# Edits to a minibinder against a Marinomonas Fis family regulator

## The starting design

The starting design is an 80-residue minibinder that lays a β-strand along an exposed strand of its target, a Fis family transcriptional regulator from Marinomonas (possibly a single domain of it). All structures and effects on binding described here come from computation rather than laboratory measurement.

Target sequence: MVESSREVTLPACSSLLCIFMKKSDKKIDNALRSALTNVCEAALGKVDGFVWLTHVVNYNAFPNSLKIICVFETDEALANAIGAKQDDFFYLLINRELSAVNIQLNKLRQQVGFDTEEACERSHGGKWNERLAKLQPSMKLH

Starting binder sequence: QISLYDWFPAPSKAGRYHSGFYRRLGDFLISGSVDFTVDADGTVTADADVTVDDEDVRAEAEVRVDDRAVDVRFRLERLQ

Predicted structure:
């Protein structure tokens, strides 16, 4: 990356590839970070048990490949939030913030999910990198 | 006052990928992200960024690519 990002030194063709891939993607990067930072701040103030969120996207299939996961501390906190219809709050907030940066998700409710630290600990030993890889099948090709 | 974030396995399929996280750590709202690019030969490049909504905190990201995995570490230091 030449302009606004740090680069990792890799074998000889890496700098050229970074330059080619980053210009158009960087604008989308910035939009996503802005929107999802706002989502996180609002949700932390309003939803008990919510702790963080993450996204993963493959730009070759943007925007349909975008997955957003809202993470709660415990299974109980998530169940309580869903019982209180707070998943609808997340859908509305995420749609609004993404729309404000000109990103429209065709299947919003399929592209936003909910998870817990307890579930990640139970199934993946707390390793979110392993758990999140399953959300983007193209990220884990045999 | 240093905090660390887990790393991501690099996708084996060629493509342009982006992942981010958004959380509060103590008094700070943190946003960080990483871009991975995997070319047809399987060569990985990665770039990471992190910001904090507090002027008294310095944030930086370190990226390491190892065995087609991307390891991203974020550090936050209070400037006091």
């Amino acid at each position: 990356m030449v302009e606004s990002s740090r680069e990792v030194t890799l074998p000889a063709c890496s700098s050229l590839l970074c330059i080619f891939m980053k210009k158009s993607d960087k604008k989308i990067d910035n939009a996503l970070r802005s929107a999802l930072t706002n989502v996180c701040e609002a949700a932390l103030g309003k939803v008990d048990g919510f702790v963080w969120l993450t996204h993963v996207v493959n730009y070759n299939a943007f925007p349909n490949s975008l997955k957003i996961i809202c993470v709660f501390e415990t299974d109980e906190a998530l169940a309580n939030a869903i019982g209180a219809k707070q998943d609808d709050f997340f859908y509305l907030l995420i749609n609004r913030e993404l729309s404000a940066v000109n990103i429209q998700l065709n299947k919003l409710r399929q592209q936003v999910g909910f998870d817990t630290e307890e579930a990640c600990e139970r199934s993946h030993g707390g390793k979110w990198n392993e758990r999140l890889a399953k959300l983007q099948p193209s990220m884990k090709l045999h | 006052q240093i905090s660390l974030y887990d790393w991501f396995p690099a996708p084996s399929k060629a493509g342009r990928y982006h992942s981010g996280f958004y959380r509060r750590l103590g008094d700070f709202l943190i946003s960080g992200s990483v871009d991975f690019t995997v070319d047809a030969d399987g060569t990985v490049t990665a770039d990471a960024d992190v910001t904090v909504d507090d002027e008294d905190v310095r944030a930086e990201a370190e990226v390491r690519v190892d065995d087609r995995a991307v390891d991203v570490r974020f550090r936050l230091e209070r400037l006091q």

Binder strand 2 pairs with the target through backbone hydrogen bonds, joining binder Arg16, His18, Gly20 and Tyr22 to target Tyr59, Val57, His55 and Leu53, respectively. Binder strands 3 and 4 face the target helix carrying Arg33, Thr37 and Cys40, while strand 1 and the following loop lie near target Asn129 and Met139.

Each candidate is compared with the parent, the best design at that point. All edits are to the binder.

## The paired strand and its neighbours

The first candidate changes threonine 37 to methionine, at a strand 3 position with no consistent target contact. With this edit in place, the binder is predicted to bind about as well as the parent, which is retained. The methionine reaches target Phe20 and Met21, but binder Leu29 loses its packing on target Thr37, so gain and loss may cancel.

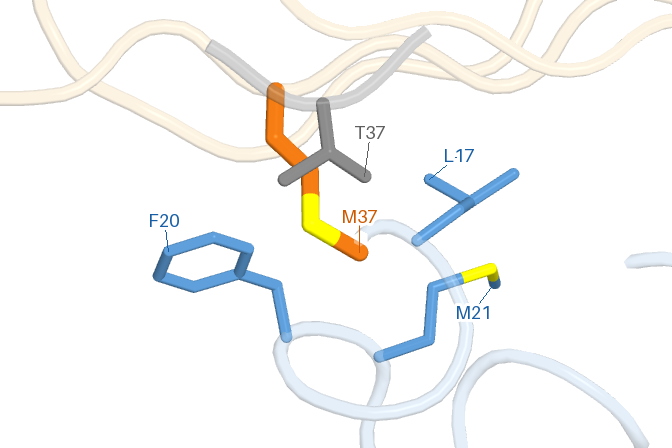
Threonine 37 to methionine near target Leu17, Phe20 and Met21, with the old side chain gray, the new one orange and target residues blue. Here and below, any dashes link polar atoms that lie close in one sampled model; the text follows the consensus of the predictions, so the two can differ.

Two strand 2 edits follow, histidine 18 to asparagine and serine 19 to glutamine. The histidine hydrogen-bonds to target Asp29 and His55 and packs against both, as well as Val57 and Tyr59; the serine touches target Val56 and bonds to the His55 backbone. Provided both edits are present, the binder's hold is predicted to tighten, and this candidate becomes the parent. Asn18 keeps the histidine's hydrogen bonds with less bulk, while Gln19 keeps only the Val56 contact. In a shifted pose, binder Arg16 adds a salt bridge to target Asp29 and binder Ser31 bonds to target Thr37. Better seating may explain the gain, though neither edit can be credited alone.

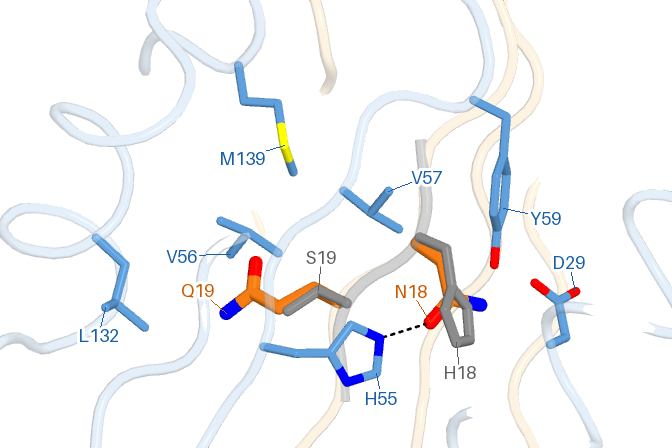
Histidine 18 to asparagine and serine 19 to glutamine, with target Asp29, His55, Val56, Val57 and Tyr59.

The next candidate combines glycine 20 to leucine with tyrosine 22 to phenylalanine. The glycine's backbone bonds to target Thr54 and His55. The tyrosine lies among target Arg33, Leu36, Thr37, Cys40 and Leu53 and hydrogen-bonds to His55. For binding, the pair is predicted to be strongly detrimental, and it is dropped. The complex can no longer be modelled reliably. A leucine may crowd the paired strands where glycine needed no room, although this candidate cannot separate that from the missing hydroxyl.

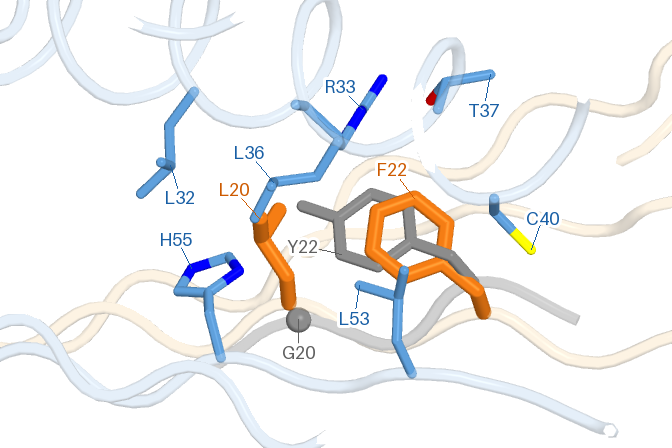
Glycine 20 to leucine and tyrosine 22 to phenylalanine, laid onto the parent's pose beside target Arg33, Leu36, Leu53 and His55.

Arginine 24 to serine comes with glycine 32 to glutamate. The arginine, on strand 2, rests against target Leu44; the glycine, on strand 3, only grazes target Arg33. With these edits in place, predicted binding is far worse, and the parent stays. No dependable pose emerges, so the cause is uncertain. Serine may leave Leu44 uncovered, or glutamate may disturb the binder's sheet at a spot that needs glycine.

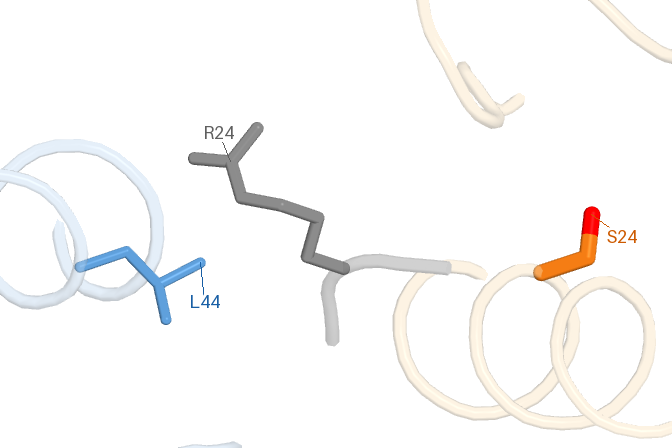
Arginine 24 to serine, laid onto the parent's pose beside target Leu44.

Arginine 16 to lysine is paired with tyrosine 22 to phenylalanine. The arginine forms salt bridges with target Asp25 and Asp29 and packs on Tyr59, while the tyrosine sits between the target's helix and strand. Provided these edits are present, the binder's grip is expected to stay about the same, so neither is adopted. The pose shifts, and lysine keeps the Asp25 bridge but not the one to Asp29. Phenylalanine preserves the packing without the His55 hydrogen bond. The ring thus seems to matter more than its hydroxyl, which casts suspicion on Leu20 in the earlier candidate.

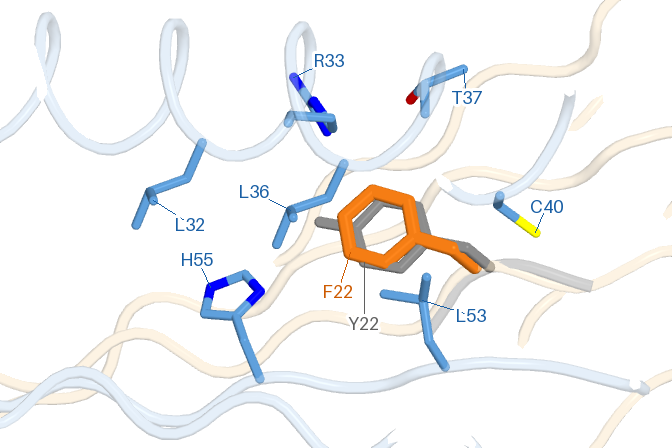
Tyrosine 22 to phenylalanine among target Arg33, Leu36, Thr37, Cys40, Leu53 and His55.

Another candidate carries asparagine 18 to glutamate and phenylalanine 36 to tyrosine. The asparagine bonds to target Asp29 and His55; the phenylalanine, on strand 3, has no lasting target contact. For binding, the combination is predicted to be neutral and is set aside. Glu18 hydrogen-bonds to target His55 and Tyr59, perhaps offsetting the negative charge it brings near Asp29. Tyr36 merely brushes target Gln136 and Met139.

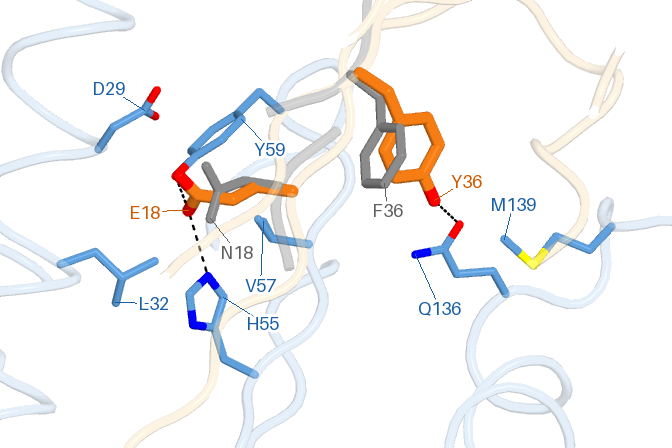
Asparagine 18 to glutamate and phenylalanine 36 to tyrosine, with target Asp29, His55, Tyr59, Gln136 and Met139.

## Polar contacts and the target's C-terminal segment

Proline 11 to leucine and aspartate 49 to glutamine alter a loop contact with target Met139 and a strand 4 salt bridge with target Arg33. With both in place, the modelled binder performs much like the parent, which remains. The pose moves and Leu11 finds no stable partner. Gln49 still packs against Arg33 and hydrogen-bonds to it, suggesting that a neutral polar group can stand in for the charge.

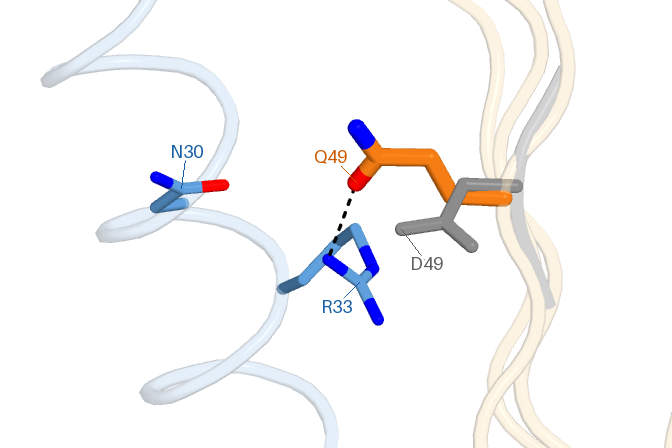
Aspartate 49 to glutamine beside target Asn30 and Arg33.

Asparagine 18 to aspartate is tested with arginine 68 to glutamine. The asparagine again starts from its bonds to target Asp29 and His55, and the loop arginine scarcely reaches target His142. Given these edits, the predicted hold is essentially unchanged, and neither is kept. In a shifted pose, Gln68 packs on His142, and Asp18 faces the like charge of Asp29. As with glutamate, the surviving His55 bond and backbone pairing with target Val57 may make an acid tolerable.

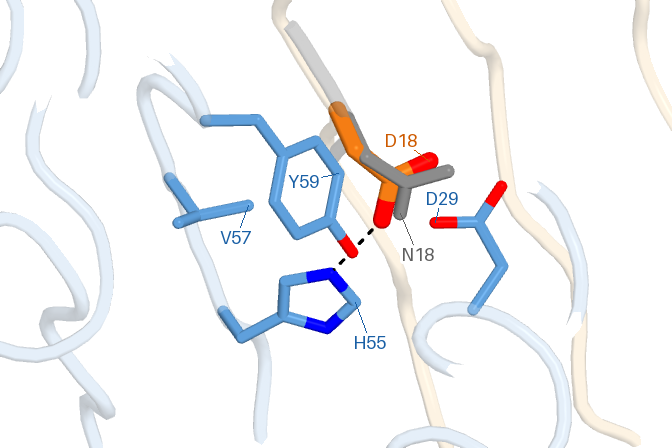
Asparagine 18 to aspartate with target Asp29, His55, Val57 and Tyr59.

Tryptophan 7 to leucine changes a strand 1 residue that meets target Asn129 through a backbone hydrogen bond. For binding, the edit is computed to be neutral, leaving the parent in place. Leucine keeps that bond, which presumably has no need of the large ring.

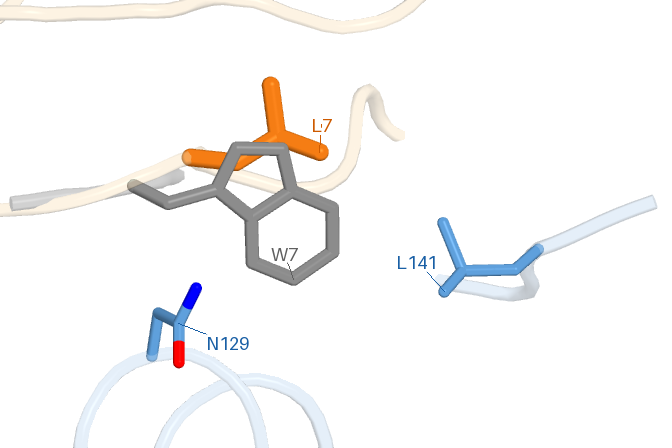
Tryptophan 7 to leucine near target Asn129 and Leu141.

Lysine 13 to arginine alters a loop residue lying against target Ser138. With arginine in place, predicted binding matches the parent's, and the edit is not carried forward. The charge is conserved and the Ser138 contact becomes marginal, implying that it contributes little.

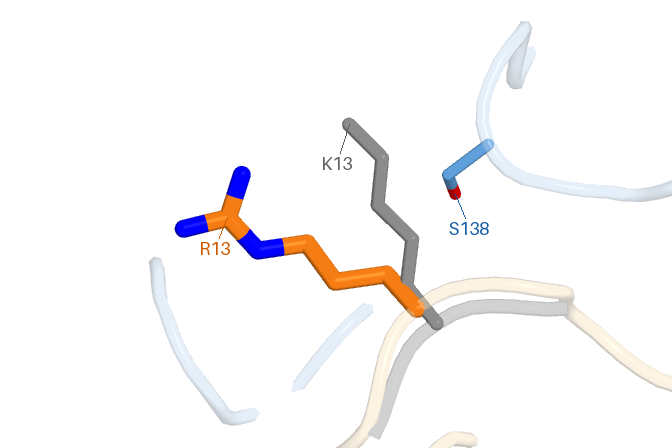
Lysine 13 to arginine beside target Ser138.

Phenylalanine 8 to valine and phenylalanine 36 to valine remove two rings, of which only the first packs on the target, at Asn129. Provided both are present, the hold is expected to remain similar, and the parent continues. Neither valine makes a persistent contact, and the shifted pose loses the bonds from binder Asn18 to target Asp29 and binder Ser31 to target Thr37. The contacts do not explain why these losses cost so little.

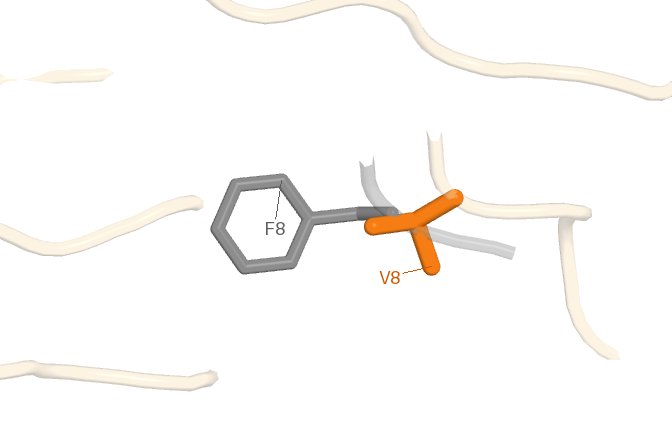
Phenylalanine 8 to valine, with the old binder laid onto the new pose and no target residue close enough to draw.

Serine 12 to glutamate replaces a loop residue that hydrogen-bonds to the backbone of target Ser138. For binding, the edit is predicted to be neutral and is not retained. Glutamate packs against target Lys140 instead, apparently trading one peripheral contact for another.

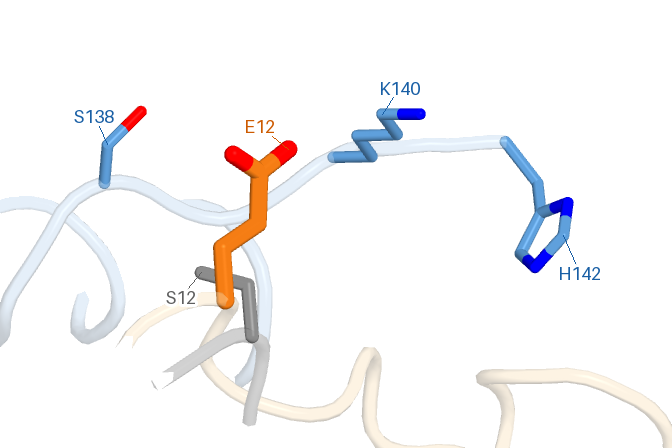
Serine 12 to glutamate with target Ser138, Lys140 and His142.

Proline 9 to glutamine changes a strand 1 residue that, in the parent, packs on target Leu141. With glutamine in place, the binder is predicted to bind better, and it becomes the new parent. Gln9 has no regular target contact, the pose shifts, and binder Arg16 loses a bond to the target Asp25 backbone, so the contacts do not explain the gain. Replacing proline restores a backbone amide and relaxes its geometry, which may suit the strand.

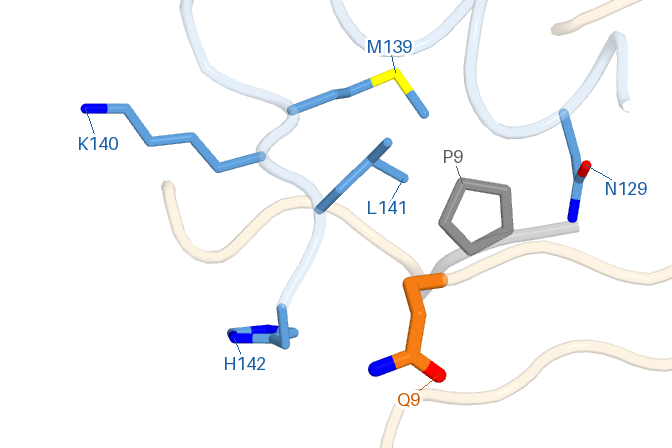
Proline 9 to glutamine near target Asn129, Met139, Lys140, Leu141 and His142.

## Around target Trp52 and the flanks of the sheet

Arginine 23 to valine shortens a strand 2 side chain that lies on target Trp52. Provided valine is present, the binder's hold is predicted to loosen, so the arginine stays. Valine still touches Trp52, but the pose shifts, and binder Ser31 and Asp49 lose a bond to target Thr37 and packing on target Arg33, respectively. Arginine's long, cationic side chain probably covers the indole ring better.

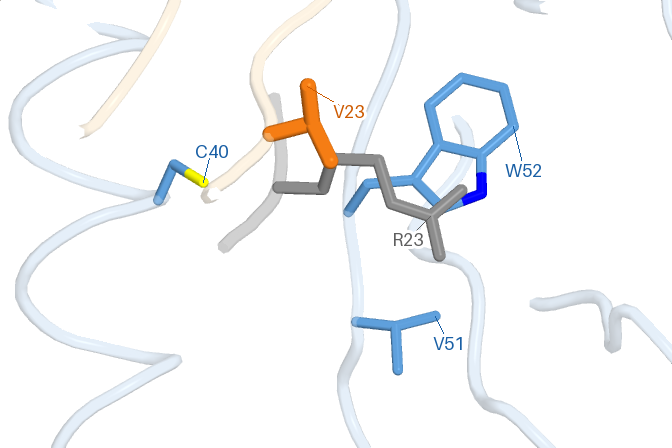
Arginine 23 to valine with target Cys40, Val51 and Trp52.

Phenylalanine 21 to isoleucine accompanies aspartate 53 to serine. The phenylalanine also packs on target Trp52, and the loop aspartate sits near the like charge of target Glu41. For binding, the pair is predicted to be neutral and is not adopted. Isoleucine maintains the Trp52 contact, while serine has no settled partner. Any repulsion from Glu41 seems minor.

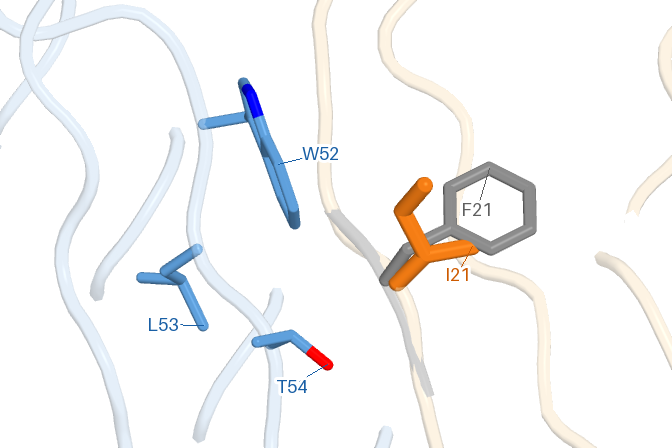
Phenylalanine 21 to isoleucine beside target Trp52, Leu53 and Thr54.

Aspartate 6 to serine edits a strand 1 residue in only glancing contact with target Asn129. With serine in place, computed binding is about the same, and the parent stands. Serine makes no sustained contact, consistent with a position outside the main interface.

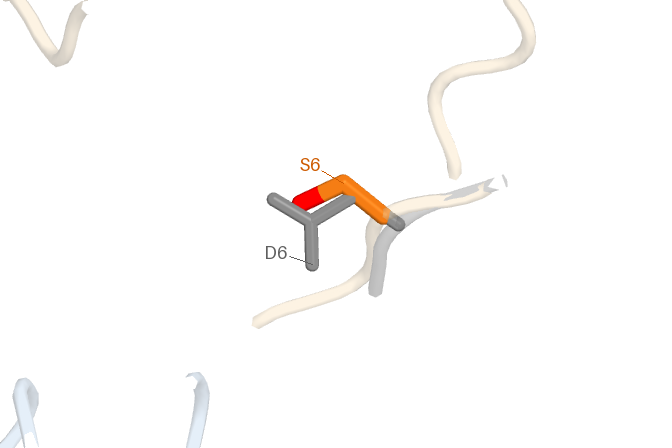
Aspartate 6 to serine, with the old binder laid onto the new pose and no target residue near enough to draw.

Lysine 13 to glutamate is combined with phenylalanine 21 to isoleucine, at positions touching target Ser138 and Trp52, respectively. Given both edits, the hold is expected to persist at the parent's level, and neither is kept. Glu13 just skims target Asn58, and Ile21 again packs on Trp52. Position 13 appears indifferent to charge, and position 21 seems not to need an aromatic ring.

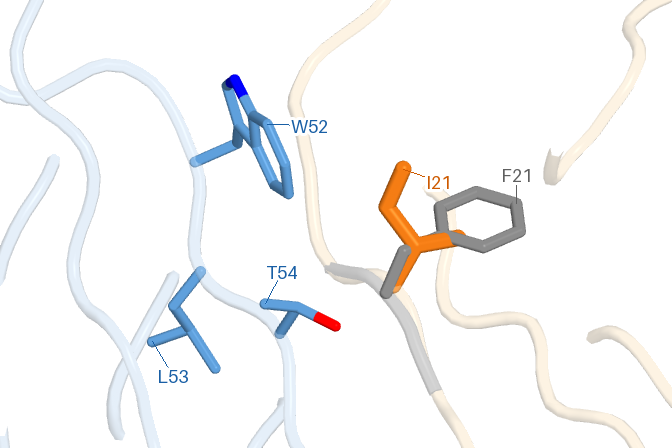
Phenylalanine 21 to isoleucine with target Trp52, Leu53 and Thr54.

Aspartate 35 to serine removes a strand 3 charge close to target Asp29. For binding, the edit is predicted to be neutral, and the parent is unchanged. Serine hydrogen-bonds to Asp29, but binder Asp49 loses its packing on target Arg33. The original repulsion may be weak, or its relief may be offset.

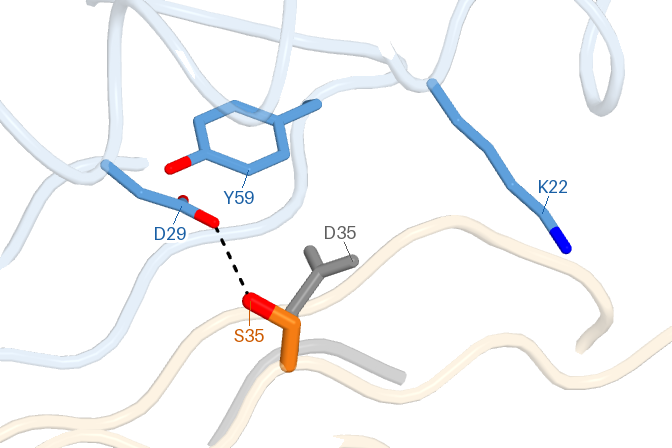
Aspartate 35 to serine near target Lys22, Asp29 and Tyr59.

## The resulting design

The best design carries proline 9 to glutamine, histidine 18 to asparagine and serine 19 to glutamine. It is predicted to bind better than the starting design, and its interface is modelled with confidence.

Final binder sequence: QISLYDWFQAPSKAGRYNQGFYRRLGDFLISGSVDFTVDADGTVTADADVTVDDEDVRAEAEVRVDDRAVDVRFRLERLQ

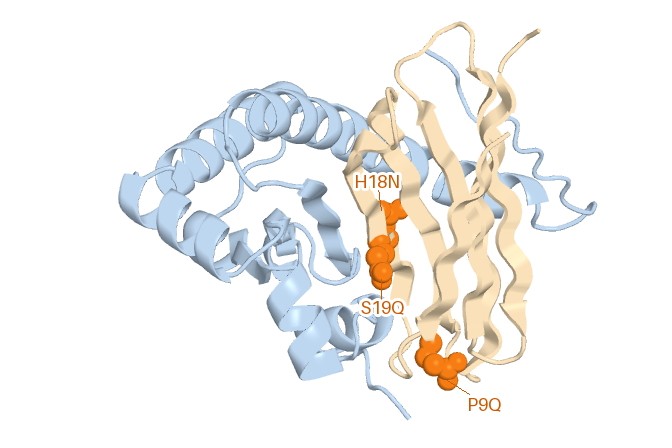
The whole final complex, with the target pale blue, the binder pale orange and side chains that differ from the start as orange spheres.

## What this target wants

The predictions favor a binder strand paired with target residues 53 to 59. Along it, they favor a cation at binder position 16 for target Asp25, a polar group at 18 for target His55, and an aromatic ring at 22 between the target's helix and strand. Asn18 with Gln19 is preferred to the starting pair. Target Trp52 is best served by a hydrophobic side chain at binder position 21 and by arginine, rather than valine, at 23.

Beyond that strand, the predictions favor glutamine over proline at binder position 9 and accept aspartate or glutamine at 49, facing target Arg33. Other changes around the rim, including the removal of nearby like charges, bring no computed gain. The predictions argue against bulk at binder Gly20 and against replacing binder Arg24 and Gly32 together, although none of these three positions is tested alone.